# Editing a minibinder against a bacterial GNAT family acetyltransferase

The target was a bacterial GNAT family acetyltransferase.

Target sequence: MIDKEKFNVLNYVKKEEYCGSMDGMRYMLKKKEKEEGARLEVIIWPEPLCYAKTEEAKKQRREFDFTSEGVFQAAEWLNQQYLDQKPLWELSKTTVTI

Starting binder sequence: SRLRRLLRLFLRVVRRNPSYSSRRMRRAIAELIRTEDPSVLKRYGFDLETFREDERSARAEALFNPEYRPAAELFREVVEILRAAQ

Folding the sequences together gives this model.
Amino acid sequence: MIDKEKFNVLNYVKKEEYCGSMDGMRYMLKKKEKEEGARLEVIIWPEPLCYAKTEEAKKQRREFDFTSEGVFQAAEWLNQQYLDQKPLWELSKTTVTI
Amino acid sequence: SRLRRLLRLFLRVVRRNPSYSSRRMRRAIAELIRTEDPSVLKRYGFDLETFREDERSARAEALFNPEYRPAAELFREVVEILRAAQ
């Protein structure tokens, strides 16, 4: 679970994508440039593959303001998705390709 | 040796940084250490790009919280092993 008060990644995300993992749920925060200004895009998907190798159909996306408040809201959303979709993350943790 | 260093880092990460390892990840790295065969990682569904992403993430988190440095070092070692095996 992300500690929302310590998740101060805005300046990092200005420069490159921030990737993380929450026990079977993989996630990315990235800057998304739009005509009206930058947005914070948050993407989640089940393990084991990285963003580039994961099928788009497995990715779930959400946008927030590109601000410290938006990053705080993203952390809340990530924790909520981890809990709300726990069966999906549990399945991904136990599946082994041999 | 690299495998002894990998084992020390693995044990520290399992104890101190559990959020950086799923059950599948821990099994994969344990098998790598046991077999000394990098191809086992692919059989668990992991590849070089996935470990590069994990290293980047752990390195970024270690900037805010130095206790995550062992996770960054572990993933760096795994990336180096996989690159050498290509």
């Amino acid at each position: 679970m992300i500690d929302k008060e310590k998740f101060n990644v805005l300046n990092y995300v200005k420069k490159e994508e921030y990737c993380g993992s929450m026990d079977g749920m993989r996630y990315m925060l990235k800057k998304k440039e739009k005509e009206e200004g930058a947005r914070l895009e948050v993407i989640i998907w089940p393990e084991p593959l990285c963003y580039a190798k994961t099928e788009e159909a497995k990715k779930q996306r959400r946008e927030f303001d590109f601000t410290s408040e938006g990053v705080f809201q993203a952390a809340e959303w990530l924790n909520q998705q981890y809990l709300d979709q726990k069966p999906l993350w549990e399945l991904s943790k136990t599946t082994v390709t041999i | 040796s690299r495998l002894r260093r990998l084992l020390r880092l693995f044990l520290r990460v399992v104890r101190r940084n559990p959020s950086y390892s799923s059950r599948r990840m821990r099994r994969a790295i344990a098998e790598l250490i046991r077999t000394e065969d990098p191809s086992v990682l692919k059989r668990y569904g992991f590849d070089l790009e996935t470990f590069r992403e994990d290293e980047r993430s752990a390195r970024a988190e270690a900037l805010f919280n130095p206790e995550y440095r062992p996770a960054a070092e572990l993933f760096r070692e795994v990336v180096e092993i996989l690159r050498a095996a290509q």

Every structure here was computed rather than measured, so each effect on binding is a prediction.

## p.Glu49Arg

The starting binder served as the first reference. Its Glu49, in helix 4, grazed target Cys50, Ala52 and Lys53 and was changed to arginine. The edit was predicted to weaken binding. No reliable pose emerged, but a positive charge may have been unwelcome beside target Lys53.

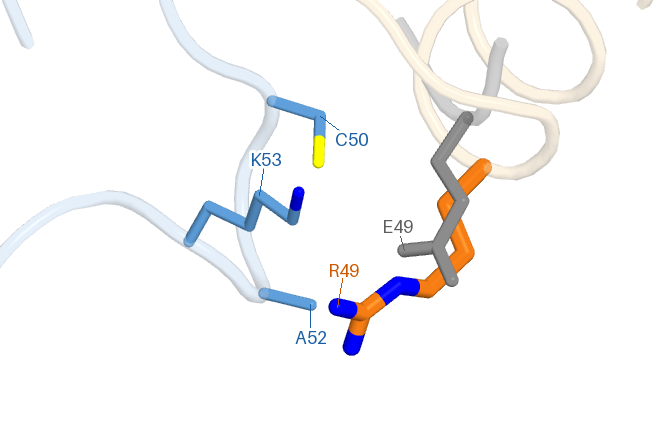
Binder p.Glu49Arg is shown with the old side chain gray, the new one orange, and target Cys50, Ala52 and Lys53 blue. The close-ups each come from a single predicted structure, whose polar contacts are dashed; the description keeps to bonds found in a majority of the models.

## p.Asp54Leu + p.Ala60Tyr

In helix 4, binder Asp54 formed a salt bridge with target Arg26, and binder Ala60 rested against target Tyr12 and Tyr18. The predicted effect of replacing both was negative. The binder could not be placed with confidence. A lost charge pair, crowding of the tyrosines, or both could have been responsible.

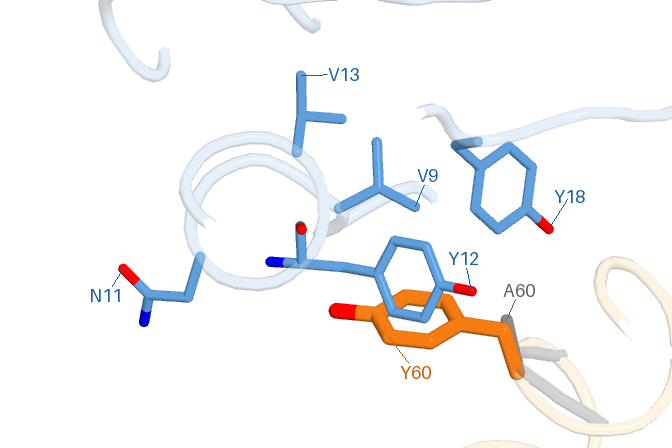
Binder p.Ala60Tyr is overlaid on the reference pose near target Val9, Tyr12 and Tyr18.

## p.Arg56Tyr

Tyrosine replaced binder Arg56, a helix 4 residue that only brushed target Tyr12 and Glu16. This was predicted to be harmful, and the pose became uncertain. A rigid, neutral ring perhaps fitted less well than a flexible, positive side chain near target Glu16.

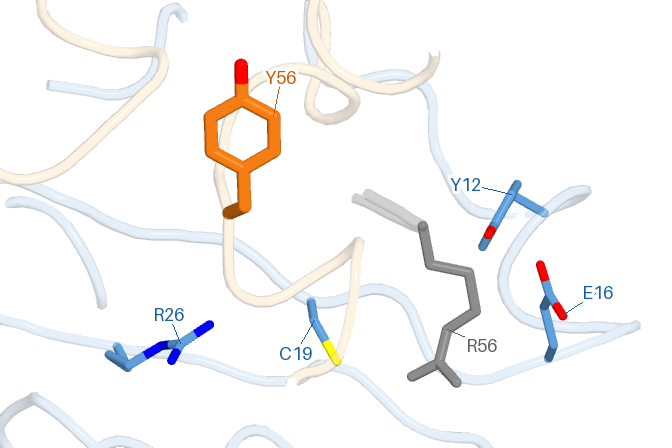
Binder p.Arg56Tyr is overlaid on the reference pose beside target Tyr12, Glu16, Cys19 and Arg26.

## p.Asp47Tyr + p.Thr50Ile

Binder Asp47, in a loop, made a salt bridge with target Lys53, while binder Thr50, in helix 4, hydrogen-bonded to the backbone of target Cys50. Together, the edits were predicted to weaken binding. No convincing complex resulted. Each edit removed a polar group that the interface had used, so either might have contributed.

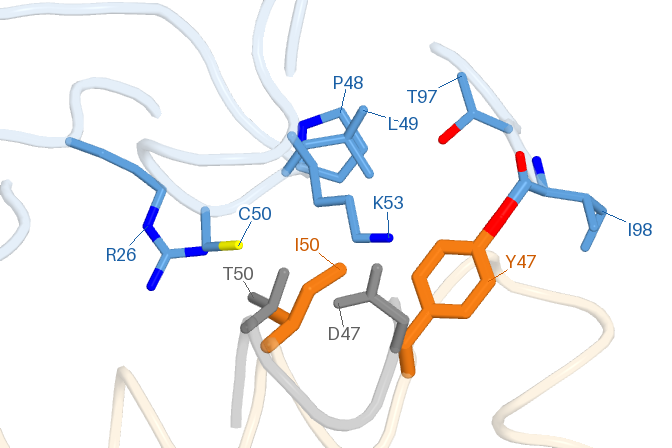
Binder p.Asp47Tyr + p.Thr50Ile appears with target Arg26, Pro48, Leu49, Cys50 and Lys53.

## p.Ser22Asn + p.Ser57Val

Two binder serines changed. Loop residue Ser22 had hydrogen-bonded to target Glu47, and Ser57 in helix 4 had pressed against target Cys19 and hydrogen-bonded to its backbone. The pair was predicted to be harmful and left the pose unresolved. Both replacements were bulkier than serine, suggesting limited room at one site or both.

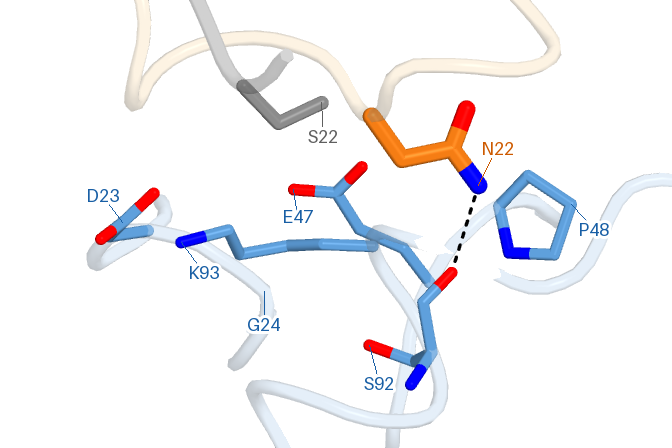
Binder p.Ser22Asn is shown near target Asp23, Glu47 and Pro48.

## p.Ser57Gly

This design removed the side chain of binder Ser57, which had contacted target Cys19 and hydrogen-bonded to its backbone. The edit was predicted to strengthen binding greatly, and the design became the reference.

Gly57 hardly touched target Cys19, but binder Thr50 gained contact with target Leu49, and binder Leu63 and Phe64 with target Tyr12. Binder Arg24 lost its hydrogen bond to the backbone of target Thr95. Glycine usually destabilizes a helix, yet here its small size may have let helix 4 settle more snugly against the target.

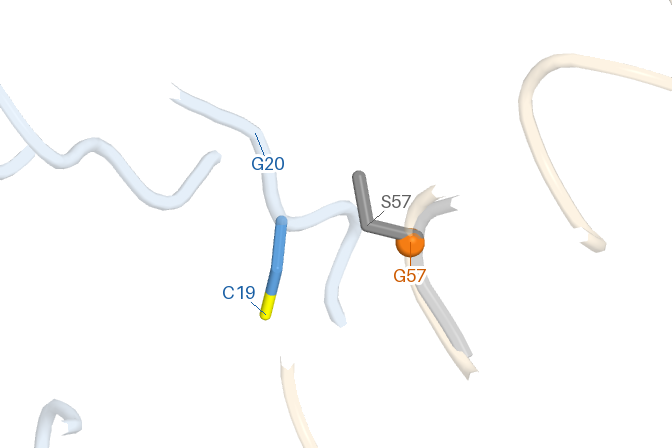
Binder p.Ser57Gly is shown beside target Cys19 and Gly20.

## p.Arg23Lys + p.Asp47Leu

In the new reference, binder Arg23 in helix 2 formed salt bridges with target Asp23 and Glu90 and a backbone hydrogen bond to that aspartate, but lay near the positive target Lys93. Binder Asp47 still paired with target Lys53. The predicted effect was positive, and both edits were carried forward.

Lys23 kept the links to target Asp23, added a backbone hydrogen bond to target Glu47, and lay against target Asp23, Gly24 and the like-charged Lys93. Leu47 met target Pro48, and binder Arg24 gained a salt bridge with target Glu47. Better packing may have outweighed the lost charge pairs, although neither edit was tested alone.

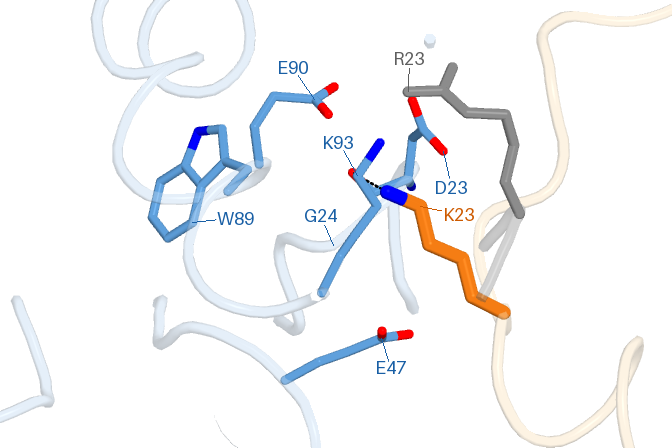
Binder p.Arg23Lys appears among target Asp23, Glu47, Glu90 and Lys93.

## p.Ser21Lys

Binder Ser21, in the loop before helix 2, skimmed target Ser21, Met22 and Asp23. Lysine there was predicted to weaken binding sharply. It lay close to target Arg26, the pose shifted, and binder Lys23 lost its packing against target Asp23 and its hydrogen bond to target Glu47. Repulsion from the arginine plausibly drove the shift.

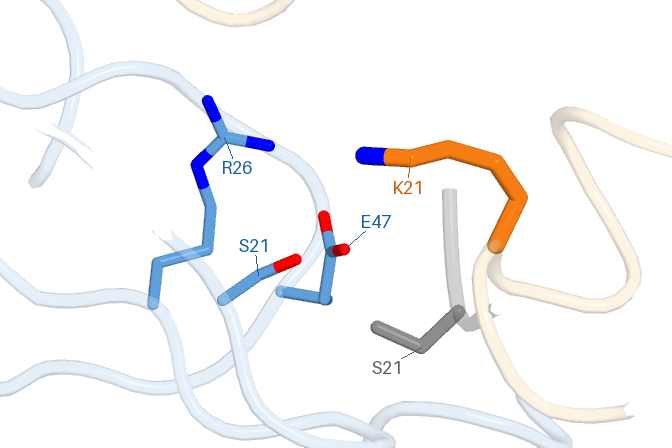
Binder p.Ser21Lys is shown near target Ser21, Arg26 and Glu47, with the old binder overlaid on the new pose.

## p.Ala60Trp

Binder Ala60, nestled against target Tyr12 and Tyr18, became tryptophan. The predicted effect was strongly negative, with no dependable pose. Taken with the earlier design containing tyrosine here, this suggested a space too small for an aromatic ring.

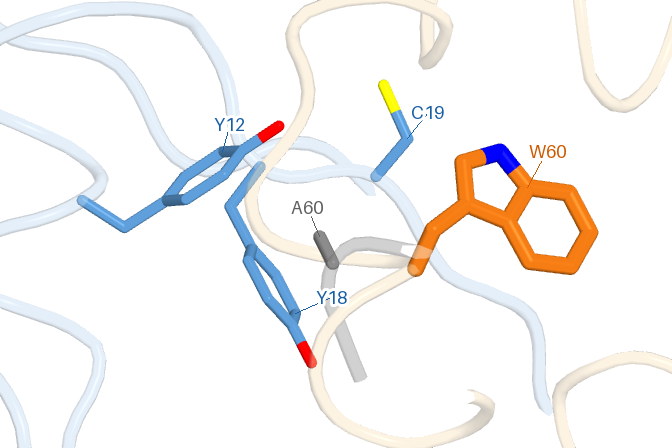
Binder p.Ala60Trp is overlaid on the reference pose against target Tyr12, Tyr18 and Cys19.

## p.Thr50Ile

Binder Thr50 now hydrogen-bonded to the backbone of target Pro48 and Cys50, contacted target Leu49, and bonded through its own backbone to target Arg26. On its own, isoleucine was predicted to be very harmful. The complex could not be modeled confidently. Isoleucine kept threonine's branching but was larger and lacked the hydroxyl, which probably mattered against the polar target backbone.

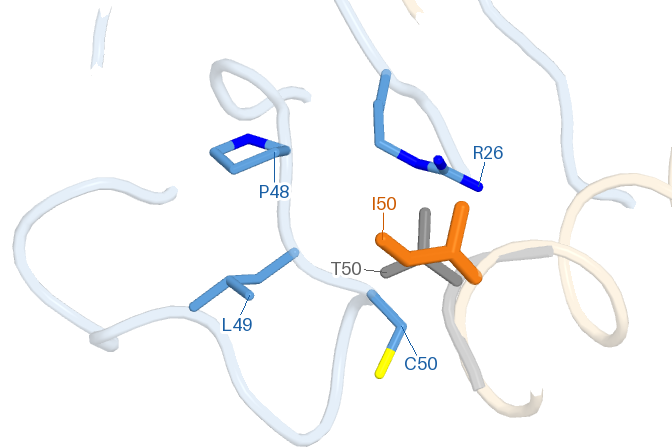
Binder p.Thr50Ile is shown with target Arg26, Pro48, Leu49 and Cys50.

## p.Ser22Asn + p.Asn65Gln

Both binder loop residues made only glancing contacts in the reference, Ser22 with target Ser21 and Glu47, and Asn65 with target Lys6. The two edits were predicted to weaken binding substantially.

Asn22 just reached target Glu47, and Gln65 had no stable partner. Binder Lys23 and Leu47 lost contacts, although binder Arg24 and Thr50 gained some. Asparagine may have disturbed the neighboring lysine, but the contacts did not clearly explain so large an effect.

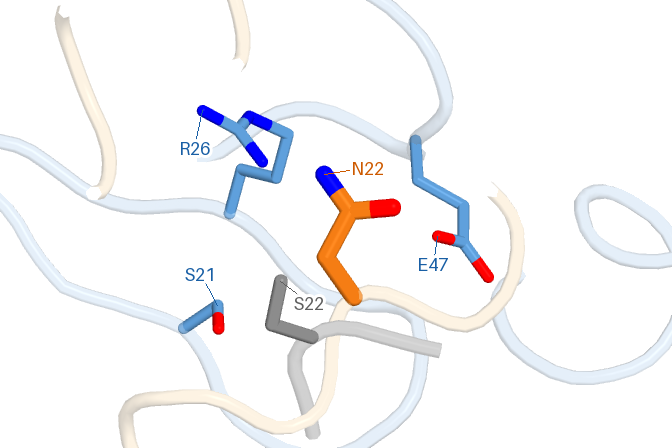
Binder p.Ser22Asn appears beside target Ser21, Arg26 and Glu47.

## p.Ser21Phe + p.Glu49Lys

Binder Ser21 lightly touched target Ser21, Met22 and Asp23, while binder Glu49 lay against target Lys53. This combination was predicted to be highly harmful and yielded no trustworthy pose. Bulk at position 21 and positive charge at position 49 had each fared poorly before, so either could have been the cause.

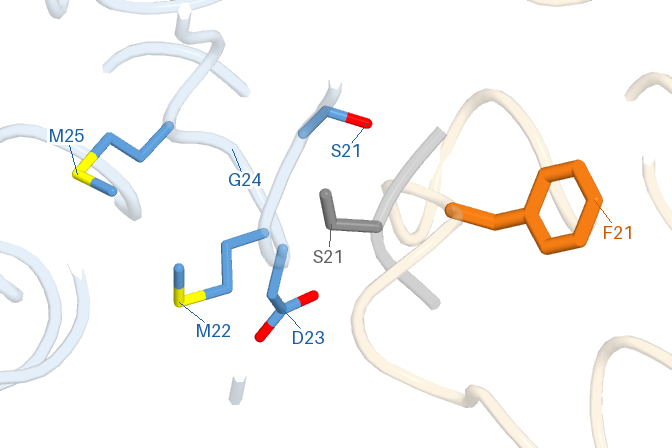
Binder p.Ser21Phe is overlaid on the reference pose near target Ser21, Met22 and Asp23.

## p.Tyr20Phe

This edit removed the hydroxyl from binder Tyr20, a loop residue without lasting target contact. It was predicted to be helpful, and the design became the reference.

Phe20 lay against target Gly20 and formed a backbone-to-backbone hydrogen bond with target Ser21. Binder Asn17 and Ser22 gained hydrogen bonds to target Met1 and Glu47, respectively, while binder Lys23 gave up some contacts. The more hydrophobic ring probably suited the strand surface left open by glycine, helping to seat the loop.

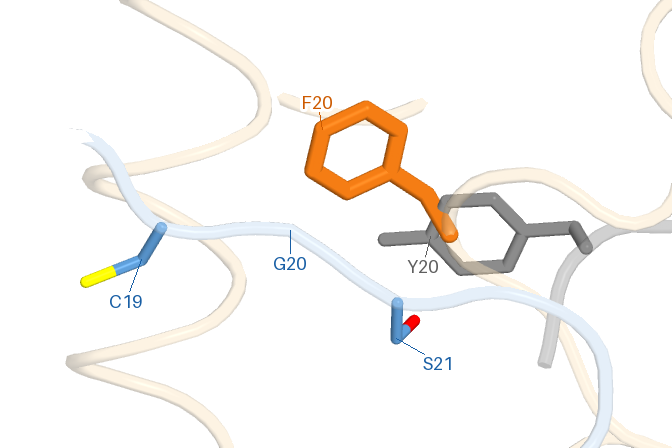
Binder p.Tyr20Phe is shown by target Cys19, Gly20 and Ser21, with the old binder overlaid on the new pose.

## p.Arg56Pro

Proline replaced binder Arg56, which made faint contacts with target Tyr12, Glu16, Glu17, Cys19 and Met28. The predicted effect was large and negative, and no clear pose was found. Lacking a backbone amide hydrogen, proline likely distorted helix 4, besides removing a charge near the target glutamates.

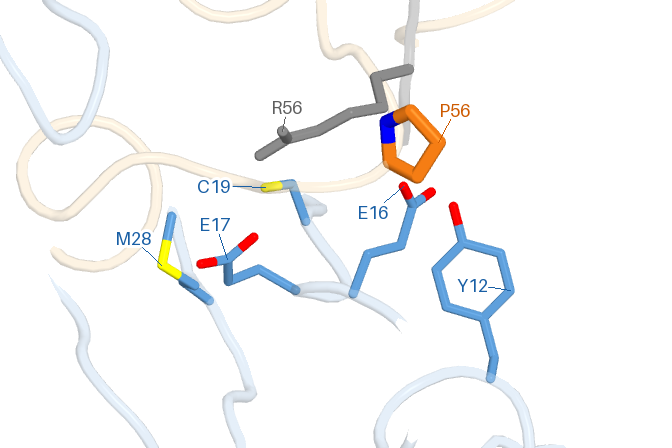
Binder p.Arg56Pro is overlaid on the reference pose near target Tyr12, Glu16 and Glu17.

## p.Glu49Asp + p.Gly57Ser

This design shortened binder Glu49, which leaned on target Lys53, and restored serine at binder Gly57, which grazed target Cys19. The edits were predicted to weaken binding markedly.

Asp49 formed a salt bridge with target Lys53, and Ser57 regained its hydrogen bond to target Cys19. Among other rearrangements, however, binder Ser22 lost its contacts with target Asp23 and Glu47. The earlier single edit at position 57 made serine the likelier cause, without clearing aspartate. New local bonds did not ensure a better design.

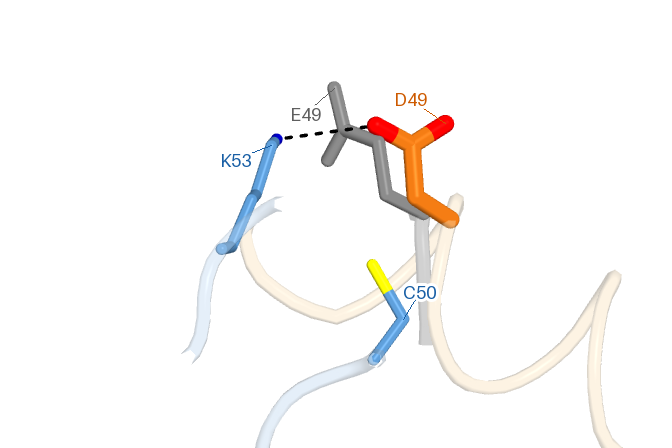
Binder p.Glu49Asp is shown beside target Cys50 and Lys53.

## p.Pro18Asp

Binder Pro18, in a loop, rested on target Asp23 and shared a backbone-to-backbone hydrogen bond with it. Aspartate was predicted to be very harmful. It held no persistent contact, and binder Asn17 and Ser22 lost their hydrogen bonds to the target. Greater loop flexibility and repulsion from target Asp23 were both plausible reasons.

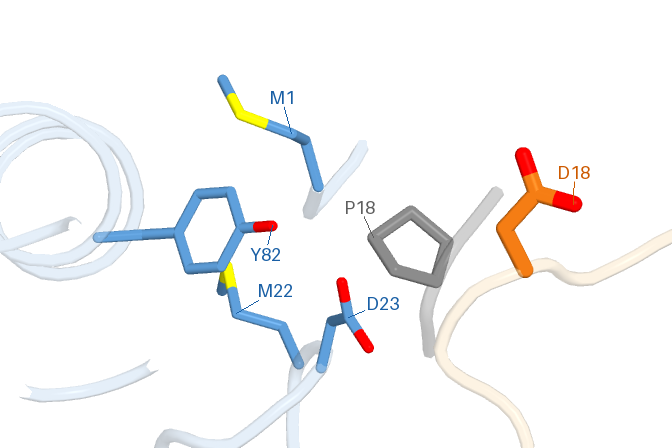
Binder p.Pro18Asp appears with target Met1, Met22, Asp23 and Tyr82.

## p.Tyr20Phe + p.Arg23Lys + p.Asp47Leu + p.Ser57Gly

The best design carried these four edits, which together were predicted to strengthen binding greatly over the start. Its interface was modeled with confidence.

Final binder sequence: SRLRRLLRLFLRVVRRNPSFSSKRMRRAIAELIRTEDPSVLKRYGFLLETFREDERGARAEALFNPEYRPAAELFREVVEILRAAQ

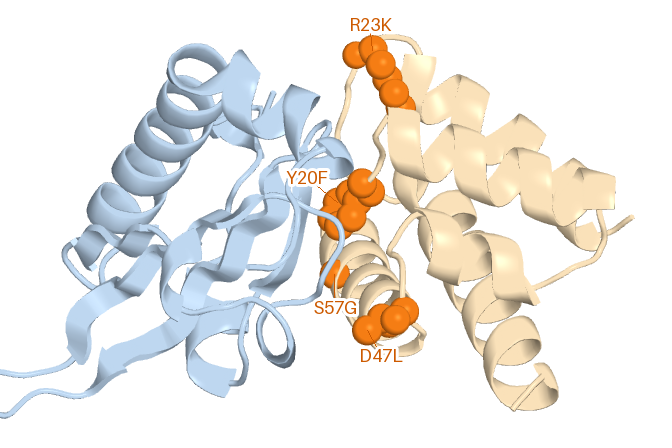
The final complex is shown with the target pale blue, the binder pale orange, and side chains differing from the start as orange spheres.

## What the predictions favored

Binder helix 4 carried much of the modeled interface. The predictions favored glycine at position 57 opposite target Cys19, alanine at 60 against target Tyr12 and Tyr18, and threonine at 50 beside the target backbone. Binder Glu53 and Asp54 paired with target Arg26, while binder Leu63 and Phe64 covered target Tyr12, Asn8 and Val9, though none of these four binder residues was edited alone.

A second patch ran from binder Asn17 to Arg24. It did best with rigid Pro18 against target Asp23, hydrophobic Phe20 over target Gly20, and small serines at 21 and 22, with less direct evidence for 22. Binder Lys23, salt-bridged to target Asp23, was favored jointly with binder Leu47, which ended up against target Leu49.

The predictions argued against positive charge at binder positions 21 and 49, near target Arg26 and Lys53, and against aspartate at 18. They also disfavored aromatic rings at 60, isoleucine at 50, and tyrosine or proline in place of binder Arg56.